# Fitting a minibinder to a TIM barrel

Charged side chains, aromatic rings and glycine-rich loops lie close together on this xylose isomerase-like TIM barrel domain-containing protein from Eubacteriales. A binder faces the problem of covering greasy surface without stripping water from polar groups and leaving them unpartnered. Every structure and binding effect described here was computed, not measured.

Target: MEVTMNQIGVMLESFHTDILSAIALAAKCRADGVQFYGGTGISDCDNLSTGEKLNIRKQLQKSGLTVSAVCADLGGHGFANESDNPQRIQKTKRIMQWTKELDCSIITTHLGVIPNEKNKTWHTLSDACKRLNELGEACEISVALETGSETVPDLKQFLTDINCPHIAVNYDPANLVMVTGDDPCMGVLQLHNKIVHVHVKDGIMLKKTDPAFIYNYFAEGGIEDFRLSDYFLETPLGKGSVDIPKWIKTLKSISYKGFYTIERETHLEDCFLEISSCVSLVRSLLK

Starting minibinder, 89 residues: SPFFPGRFPLYDFAQNPEILSEKSKEQILEELRKMFKRWAKRRGIDYDKVTKEDILEFLRVMADRQFGLDISEFSSSFIEMVLEYFLKR

The two are predicted to dock like this:
Amino acid sequence: MEVTMNQIGVMLESFHTDILSAIALAAKCRADGVQFYGGTGISDCDNLSTGEKLNIRKQLQKSGLTVSAVCADLGGHGFANESDNPQRIQKTKRIMQWTKELDCSIITTHLGVIPNEKNKTWHTLSDACKRLNELGEACEISVALETGSETVPDLKQFLTDINCPHIAVNYDPANLVMVTGDDPCMGVLQLHNKIVHVHVKDGIMLKKTDPAFIYNYFAEGGIEDFRLSDYFLETPLGKGSVDIPKWIKTLKSISYKGFYTIERETHLEDCFLEISSCVSLVRSLLK
Amino acid sequence: SPFFPGRFPLYDFAQNPEILSEKSKEQILEELRKMFKRWAKRRGIDYDKVTKEDILEFLRVMADRQFGLDISEFSSSFIEMVLEYFLKR
Repeated sequence: MEVTMNQIGVMLESFHTDILSAIALAAKCRADGVQFYGGTGISDCDNLSTGEKLNIRKQLQKSGLTVSAVCADLGGHGFANESDNPQRIQKTKRIMQWTKELDCSIITTHLGVIPNEKNKTWHTLSDACKRLNELGEACEISVALETGSETVPDLKQFLTDINCPHIAVNYDPANLVMVTGDDPCMGVLQLHNKIVHVHVKDGIMLKKTDPAFIYNYFAEGGIEDFRLSDYFLETPLGKGSVDIPKWIKTLKSISYKGFYTIERETHLEDCFLEISSCVSLVRSLLK
Repeated sequence: SPFFPGRFPLYDFAQNPEILSEKSKEQILEELRKMFKRWAKRRGIDYDKVTKEDILEFLRVMADRQFGLDISEFSSSFIEMVLEYFLKR
């Protein structure tokens, strides 16, 4: 028997505390699931002992929470630097193994900026995806590329060209409106059945610029001669340029059945109350 | 963040280092040192002659550019760990 349920997740790093406390807070927010980083920070799978991994799984079970996805984003230029890719692919394999132990079938990542032509970078990214696809097939895991580094049409064309069944999409509409200027509802229709996970986030573009320039800022560690808040701003849901109700309605129109994972990245204070409000809002929009 | 997965652990380290393992702290400190070396090079600073004030200026720029924060919002223990780690070499 298949039962359709509201599947609202929260990003554990949004609570800015240890992972066990964050899981408890997600339950108090009345989320149905969680996402967290598997390759960096407080929950880097390489830095967790067997006992710590067991405690995480026990806390999830106790809280009645499932894992919506594990974030496997390794930062930097993603998979665009050929010399980094052997190590990054091996790290991703370890994250996939941890994701399986969590009874989860989705990892998310940033691939790198996909060029609009088949140059050297395009082929480097394609080769990485083919290797990730083989790992995803072996582990029964989808590798969901996060939107926002390139336009939706360029991402769609890349996915068509590589033809890899285990390479999918993590749809973040805020990244699109803040960085590329894509229509977040049209992007859903263009990517449709490739979308396996979404981030519920809102934002606004303040100054139009080359998305690659913004990406290089983050890839190089964020120490350039500009301030990101001059170019875009993440906002509370409903305060930015993403029409959240219409976007959710559009996801329903393509029969999206995955998690709606709330990601709030810009504020420390009152994070519990803000995230709880986001869960309530999304649940009301899902009915 | 749409592009920067290290931003959460760095922010957490800067605010409350006790939630991170010693391995995670060392990883973040080494990444910060790499960022500082690139920042220092662009400013014409010889890393072998770096001063405490150079490192503090780097931290002020990082706080502002990455988080929109003043450096006084970072924990003093974080600042001390960075100073110790960068100046050891």

Each variant made a few swaps in the parent, the best binder up to that point.

## The rim and the N-terminal loop

The first variant was Gly6Tyr + Ser21Asn + Gln27Asp. Gly6 had no steady partner, Ser21 grazed target Asn47, and Gln27 hydrogen-bonded to it. Versus the parent, this variant was predicted to bind better, and it was carried forward. Tyr6 rested on target Thr40, Asn21 bonded to the backbone of target Asn47, and Asp27 kept its bond despite nearby target Asp44. The added contacts may have outweighed that repulsion.

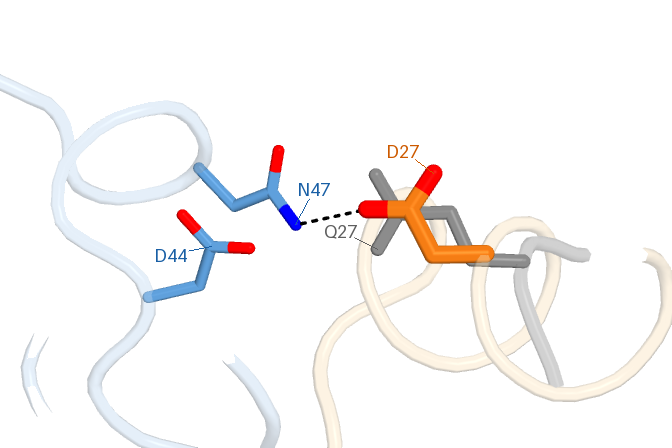
Gln27Asp beside target Asp44 and Asn47, with the old side chain gray, the new one orange and target residues blue. In every panel, a dashed line is a polar contact in that particular model; the text follows the consensus of the predictions, so the two can differ.

Phe4Asp + Met35Arg changed a loop residue lying on target Phe218 and a second-helix residue on target Gly221. Modelling indicated improved binding, making this the parent. Both replacements kept those partners, so their contacts did not explain the gain. Binder Ser1, however, gained hydrogen bonds to target His110, Glu146 and His199, suggesting a better-seated N-terminus.

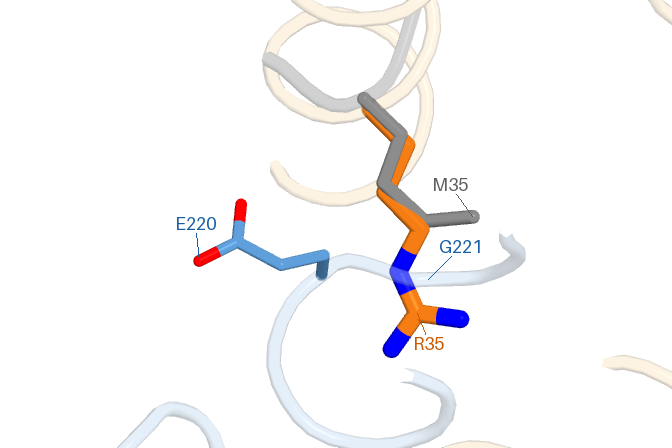
Met35Arg with target Glu220 and Gly221.

Pro2Leu + Leu20Phe altered two loops. Pro2 touched target Glu265 and made a backbone bond to target His110, while Leu20 lay on target Gly41 and Ile42. The variant was the stronger predicted binder and became the parent. Leu2 nestled among target Asn175, Met178, Phe218 and Phe232, its backbone bonding to Glu265, while Phe20 kept Ile42. Filling that largely hydrophobic pocket probably compensated for bonds lost by binder Ser1.

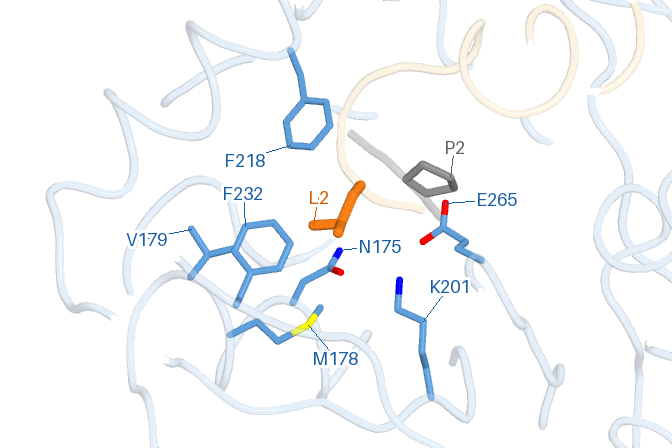
Pro2Leu among target Asn175, Met178, Phe218 and Phe232.

## The first helix and its neighbours

In Phe8Pro + Arg65Met, the original first-helix ring touched target Glu13, His16, Tyr37 and Glu265. Arg65, on the third helix, bonded to target Tyr217 and Asp225 but sat near positively charged Arg227. Introducing the swaps left predicted binding about intact, and the parent stayed. Pro8 retained only Tyr37, and Met65 leaned on target Asp225 and Arg227. Relief of repulsion may have offset the losses.

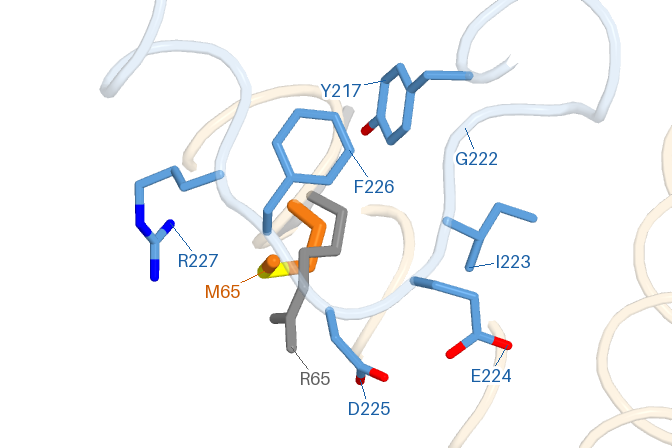
Arg65Met beside target Tyr217, Asp225 and Arg227.

Next came Asp12Pro + Ile19Gln + Phe67Trp. Asp12 hydrogen-bonded to target His16, loop residue Ile19 covered target Thr17, Asp18 and Ile42, and third-helix Phe67 had no lasting contact. Set against the parent, its computed binding was far inferior, and it was dropped. Pro12 lost the hydrogen bond and Gln19 merely skimmed the surface, although Trp67 reached target His267. Proline may also have strained the first helix.

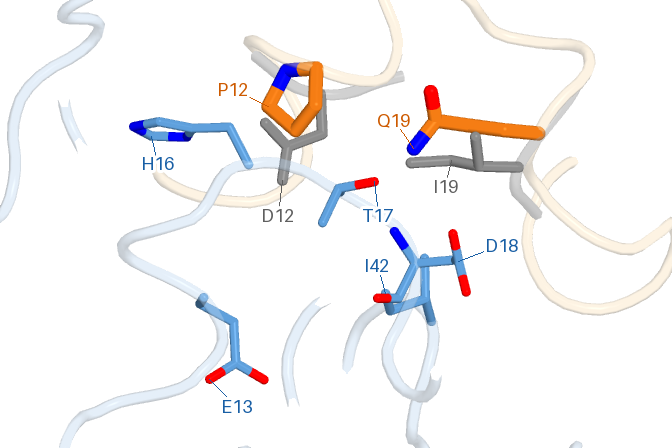
Ile19Gln and Asp12Pro near target His16, Thr17, Asp18 and Ile42.

Tyr6Met + Asp12Trp replaced the first helix's partners for target Thr40 and His16. The predicted effect was detrimental, so the parent remained. Both new side chains touched the same residues, but the His16 hydrogen bond vanished, as did binder Pro5's backbone bond to Thr40. Bulk was apparently no substitute for polar pairing.

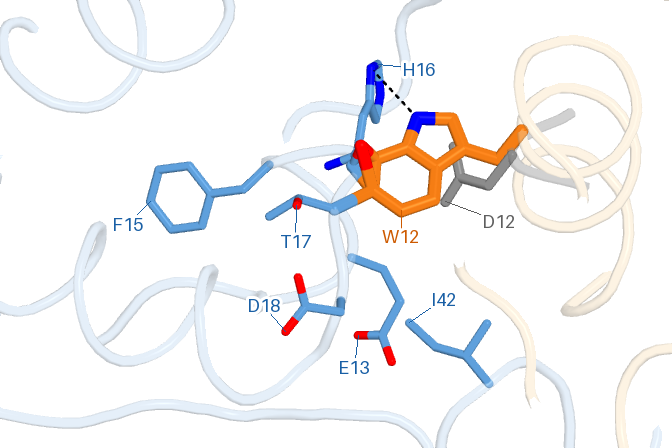
Asp12Trp near target Glu13, His16 and Thr17.

Phe3Thr + Tyr11Gln + Asp12Lys followed. Loop residue Phe3 was enclosed by target His110, Gly148, Ser149, Val179, Ile214, Tyr215 and Phe218, while Tyr11 brushed Asp12's partner, target His16. This variant was predicted to bind far worse than the parent and was discarded. Thr3 reached only His110 and Tyr215, Gln11 bonded to target His267, and Lys12 bonded to the His16 backbone. Vacating the ring's pocket was a likely cost, though inseparable from the charge reversal.

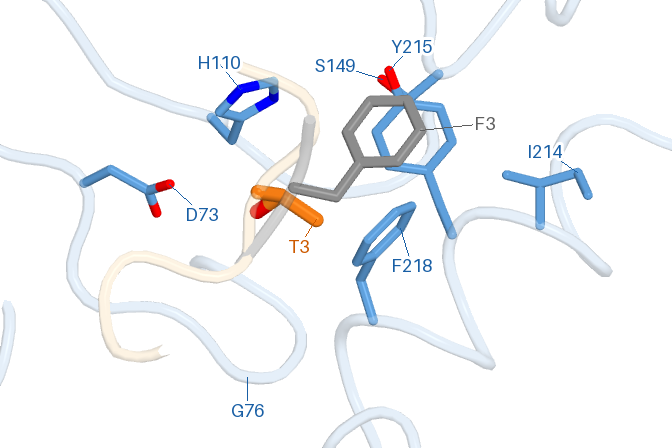
Phe3Thr among target His110, Ile214, Tyr215 and Phe218.

In Asp4Leu + Lys23His, the old aspartate lay on target Phe218, and the second-helix lysine touched target Asn47 and bonded to the backbone of target Asp46. Modelling showed impaired binding, and neither swap was kept. His23 lost that bond. Leu4 still met Phe218, but binder Leu2 lost contact with it and with target Met178, hinting that a greasy neighbour disturbed the loop.

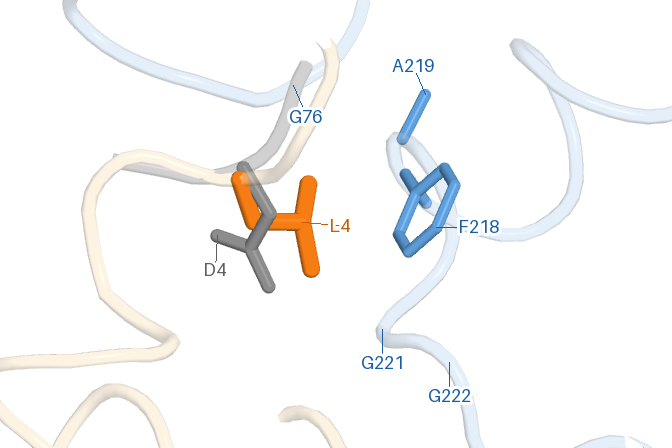
Asp4Leu near target Gly76, Phe218 and Ala219.

## Along the third helix

Pro9Ala + Arg65Glu changed a first-helix proline on target Tyr37 and Gly41, plus the arginine paired with target Asp225. The result was predicted to be neither stronger nor weaker, leaving the parent in place. Ala9 only grazed Gly41, while Glu65 touched target Phe226 and bonded to the Asp225 backbone despite their like charges. The original salt bridge seemed dispensable.

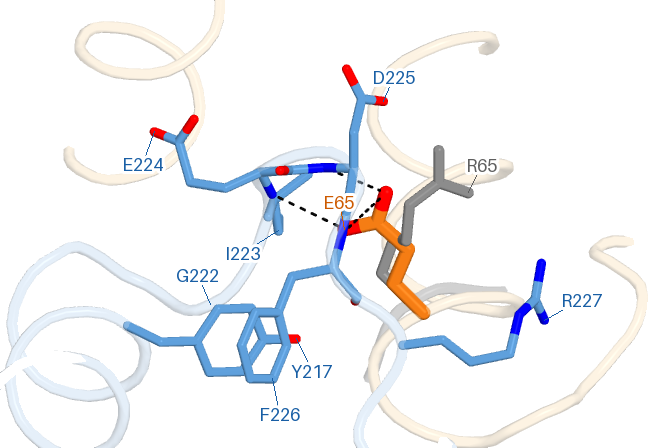
Arg65Glu beside target Asp225, Phe226 and Arg227.

Asp27Tyr + Gln66Met replaced side chains that hydrogen-bonded to target Asn47 and the backbone of target Gly221, respectively. Introducing them left expected binding essentially unchanged, and they were not adopted. Tyr27 lay against Asn47 and Met66 against target Gly222. The lost bonds may have been worth little in competition with water.

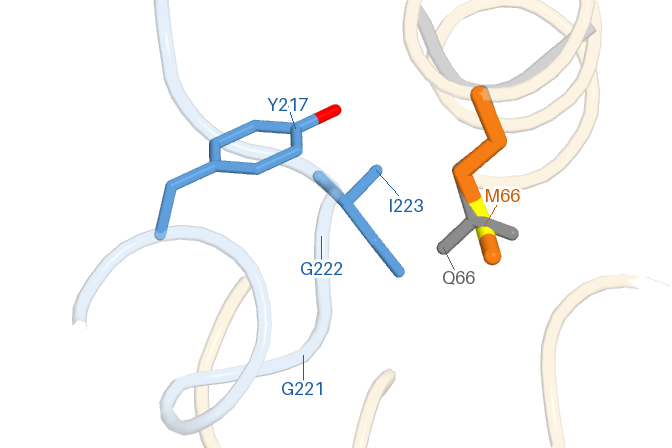
Gln66Met alongside target Gly221 and Gly222.

## Around the N-terminus

In Pro5Ala + Tyr6Leu + Ile19Met, the loop proline had covered target Thr40, Asp73, Leu74 and Gly75. Tyr6 also touched Thr40, and Ile19 lay on target Thr17, Asp18 and Ile42. Against the parent, modelled binding was inferior, and the variant was set aside. Ala5 kept a backbone bond to Thr40 but covered less surface, Leu6 hardly reached it, and Met19 lost Asp18. Small packing losses probably added up.

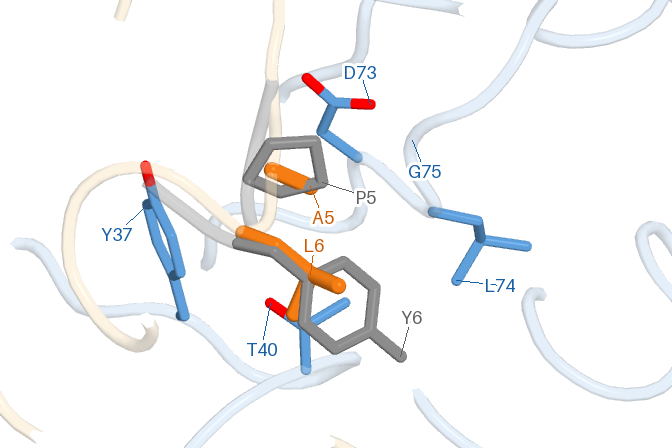
Pro5Ala and Tyr6Leu near target Thr40, Asp73, Leu74 and Gly75.

Leu2Ile + Phe8Pro + Arg65Met revisited the leucine pocket, the ring beside target His16 and Tyr37, and the salt bridge to target Asp225. The computed effect was inconsequential, so the parent stayed. Ile2 lost target Met178 but held the rest of the pocket, Pro8 touched Tyr37, and Met65 touched target Arg227. Since the latter pair had been neutral before, isoleucine seemed a fair substitute for leucine.

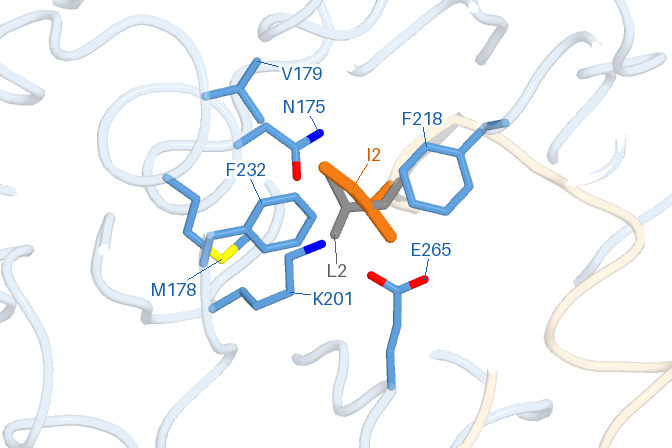
Leu2Ile among target Asn175, Met178, Phe218 and Phe232.

Leu2Ala + Arg35Glu changed the same pocket residue and an arginine bonded to the backbone of target Gly221. The variant was predicted to bind worse than the parent and was dropped. Ala2 made only backbone bonds, to target His110 and Glu265, and Glu35 touched Gly221 without bonding. Lost pocket packing and an extra acid beside an acidic target loop were both plausible causes.

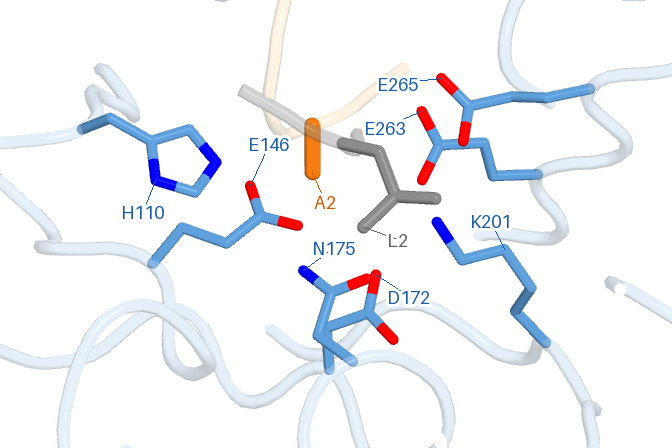
Leu2Ala near target His110, Asn175 and Glu265.

Before Arg7Leu + Asp12Glu + Phe20Met, first-helix Arg7 skimmed target Phe218, Leu228 and Glu265, Asp12 bonded to target His16, and Phe20 rested on target Ile42. Modelling returned impaired binding, and the parent was retained. Leu7 lay on Phe218 and Met20 on Ile42, but Glu12 touched His16 without a hydrogen bond. Side-chain length, beyond charge alone, may have mattered there.

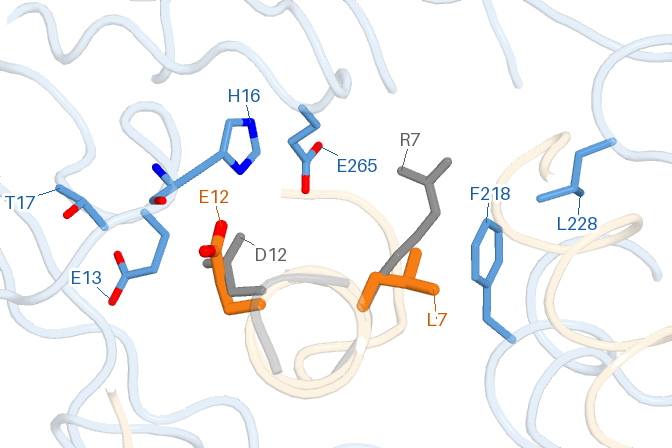
Asp12Glu and Arg7Leu with target His16, Phe218, Leu228 and Glu265.

Leu2Glu + Lys23Glu + Arg65Ala replaced the pocket leucine and the partners of target Asp46 and Asp225. This was the weaker predicted binder and was not kept. Glu2 lost the pocket contacts and sat near target Glu234 and Glu265, Glu23 lost the Asp46 bond, and Ala65 made only glancing contact. Placing an acid among acids probably compounded the lost packing.

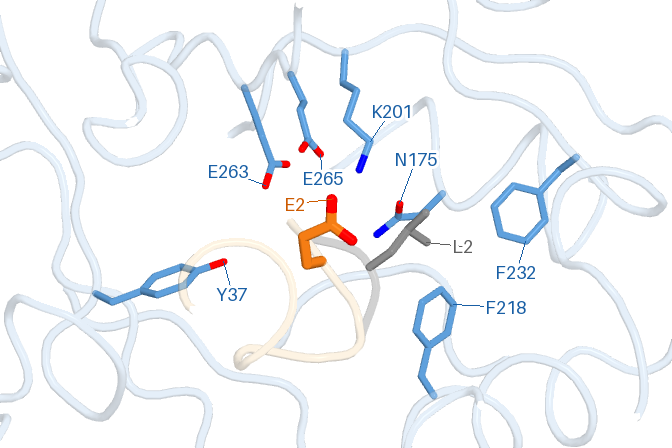
Leu2Glu near target Phe218, Phe232 and Glu265.

## The whole interface

The best design came from the third variant and carried Pro2Leu + Phe4Asp + Gly6Tyr + Leu20Phe + Ser21Asn + Gln27Asp + Met35Arg. It was predicted to bind far better than the start, with a confidently modelled interface.

Final sequence: SLFDPYRFPLYDFAQNPEIFNEKSKEDILEELRKRFKRWAKRRGIDYDKVTKEDILEFLRVMADRQFGLDISEFSSSFIEMVLEYFLKR

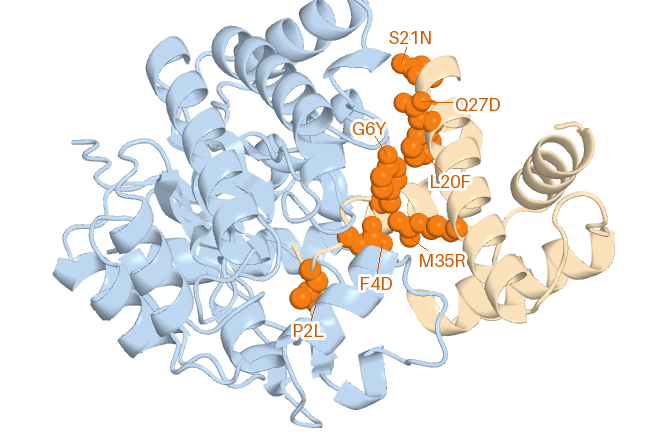
The final complex, with the target pale blue, the binder pale orange and side chains that differ from the start as orange spheres.

Because swaps came in groups, most preferences at single positions remained inferences. The predictions favored a snug N-terminal loop on the binder: Ser1 bonding through its backbone, leucine or isoleucine at position 2, phenylalanine at 3, and aspartate over a hydrophobic residue at 4. They also favored Pro5 and Tyr6 against target Thr40, a short acid at 12 bonding to target His16, and isoleucine at 19 against target Thr17 and Ile42. Binder positions 8, 9, 27, 65 and 66 appeared more forgiving.

The changes to avoid, on these predictions, were small or charged residues in the hydrophobic pockets, reduced packing at binder positions 5, 6 and 19, and replacements of Asp12, even with glutamate.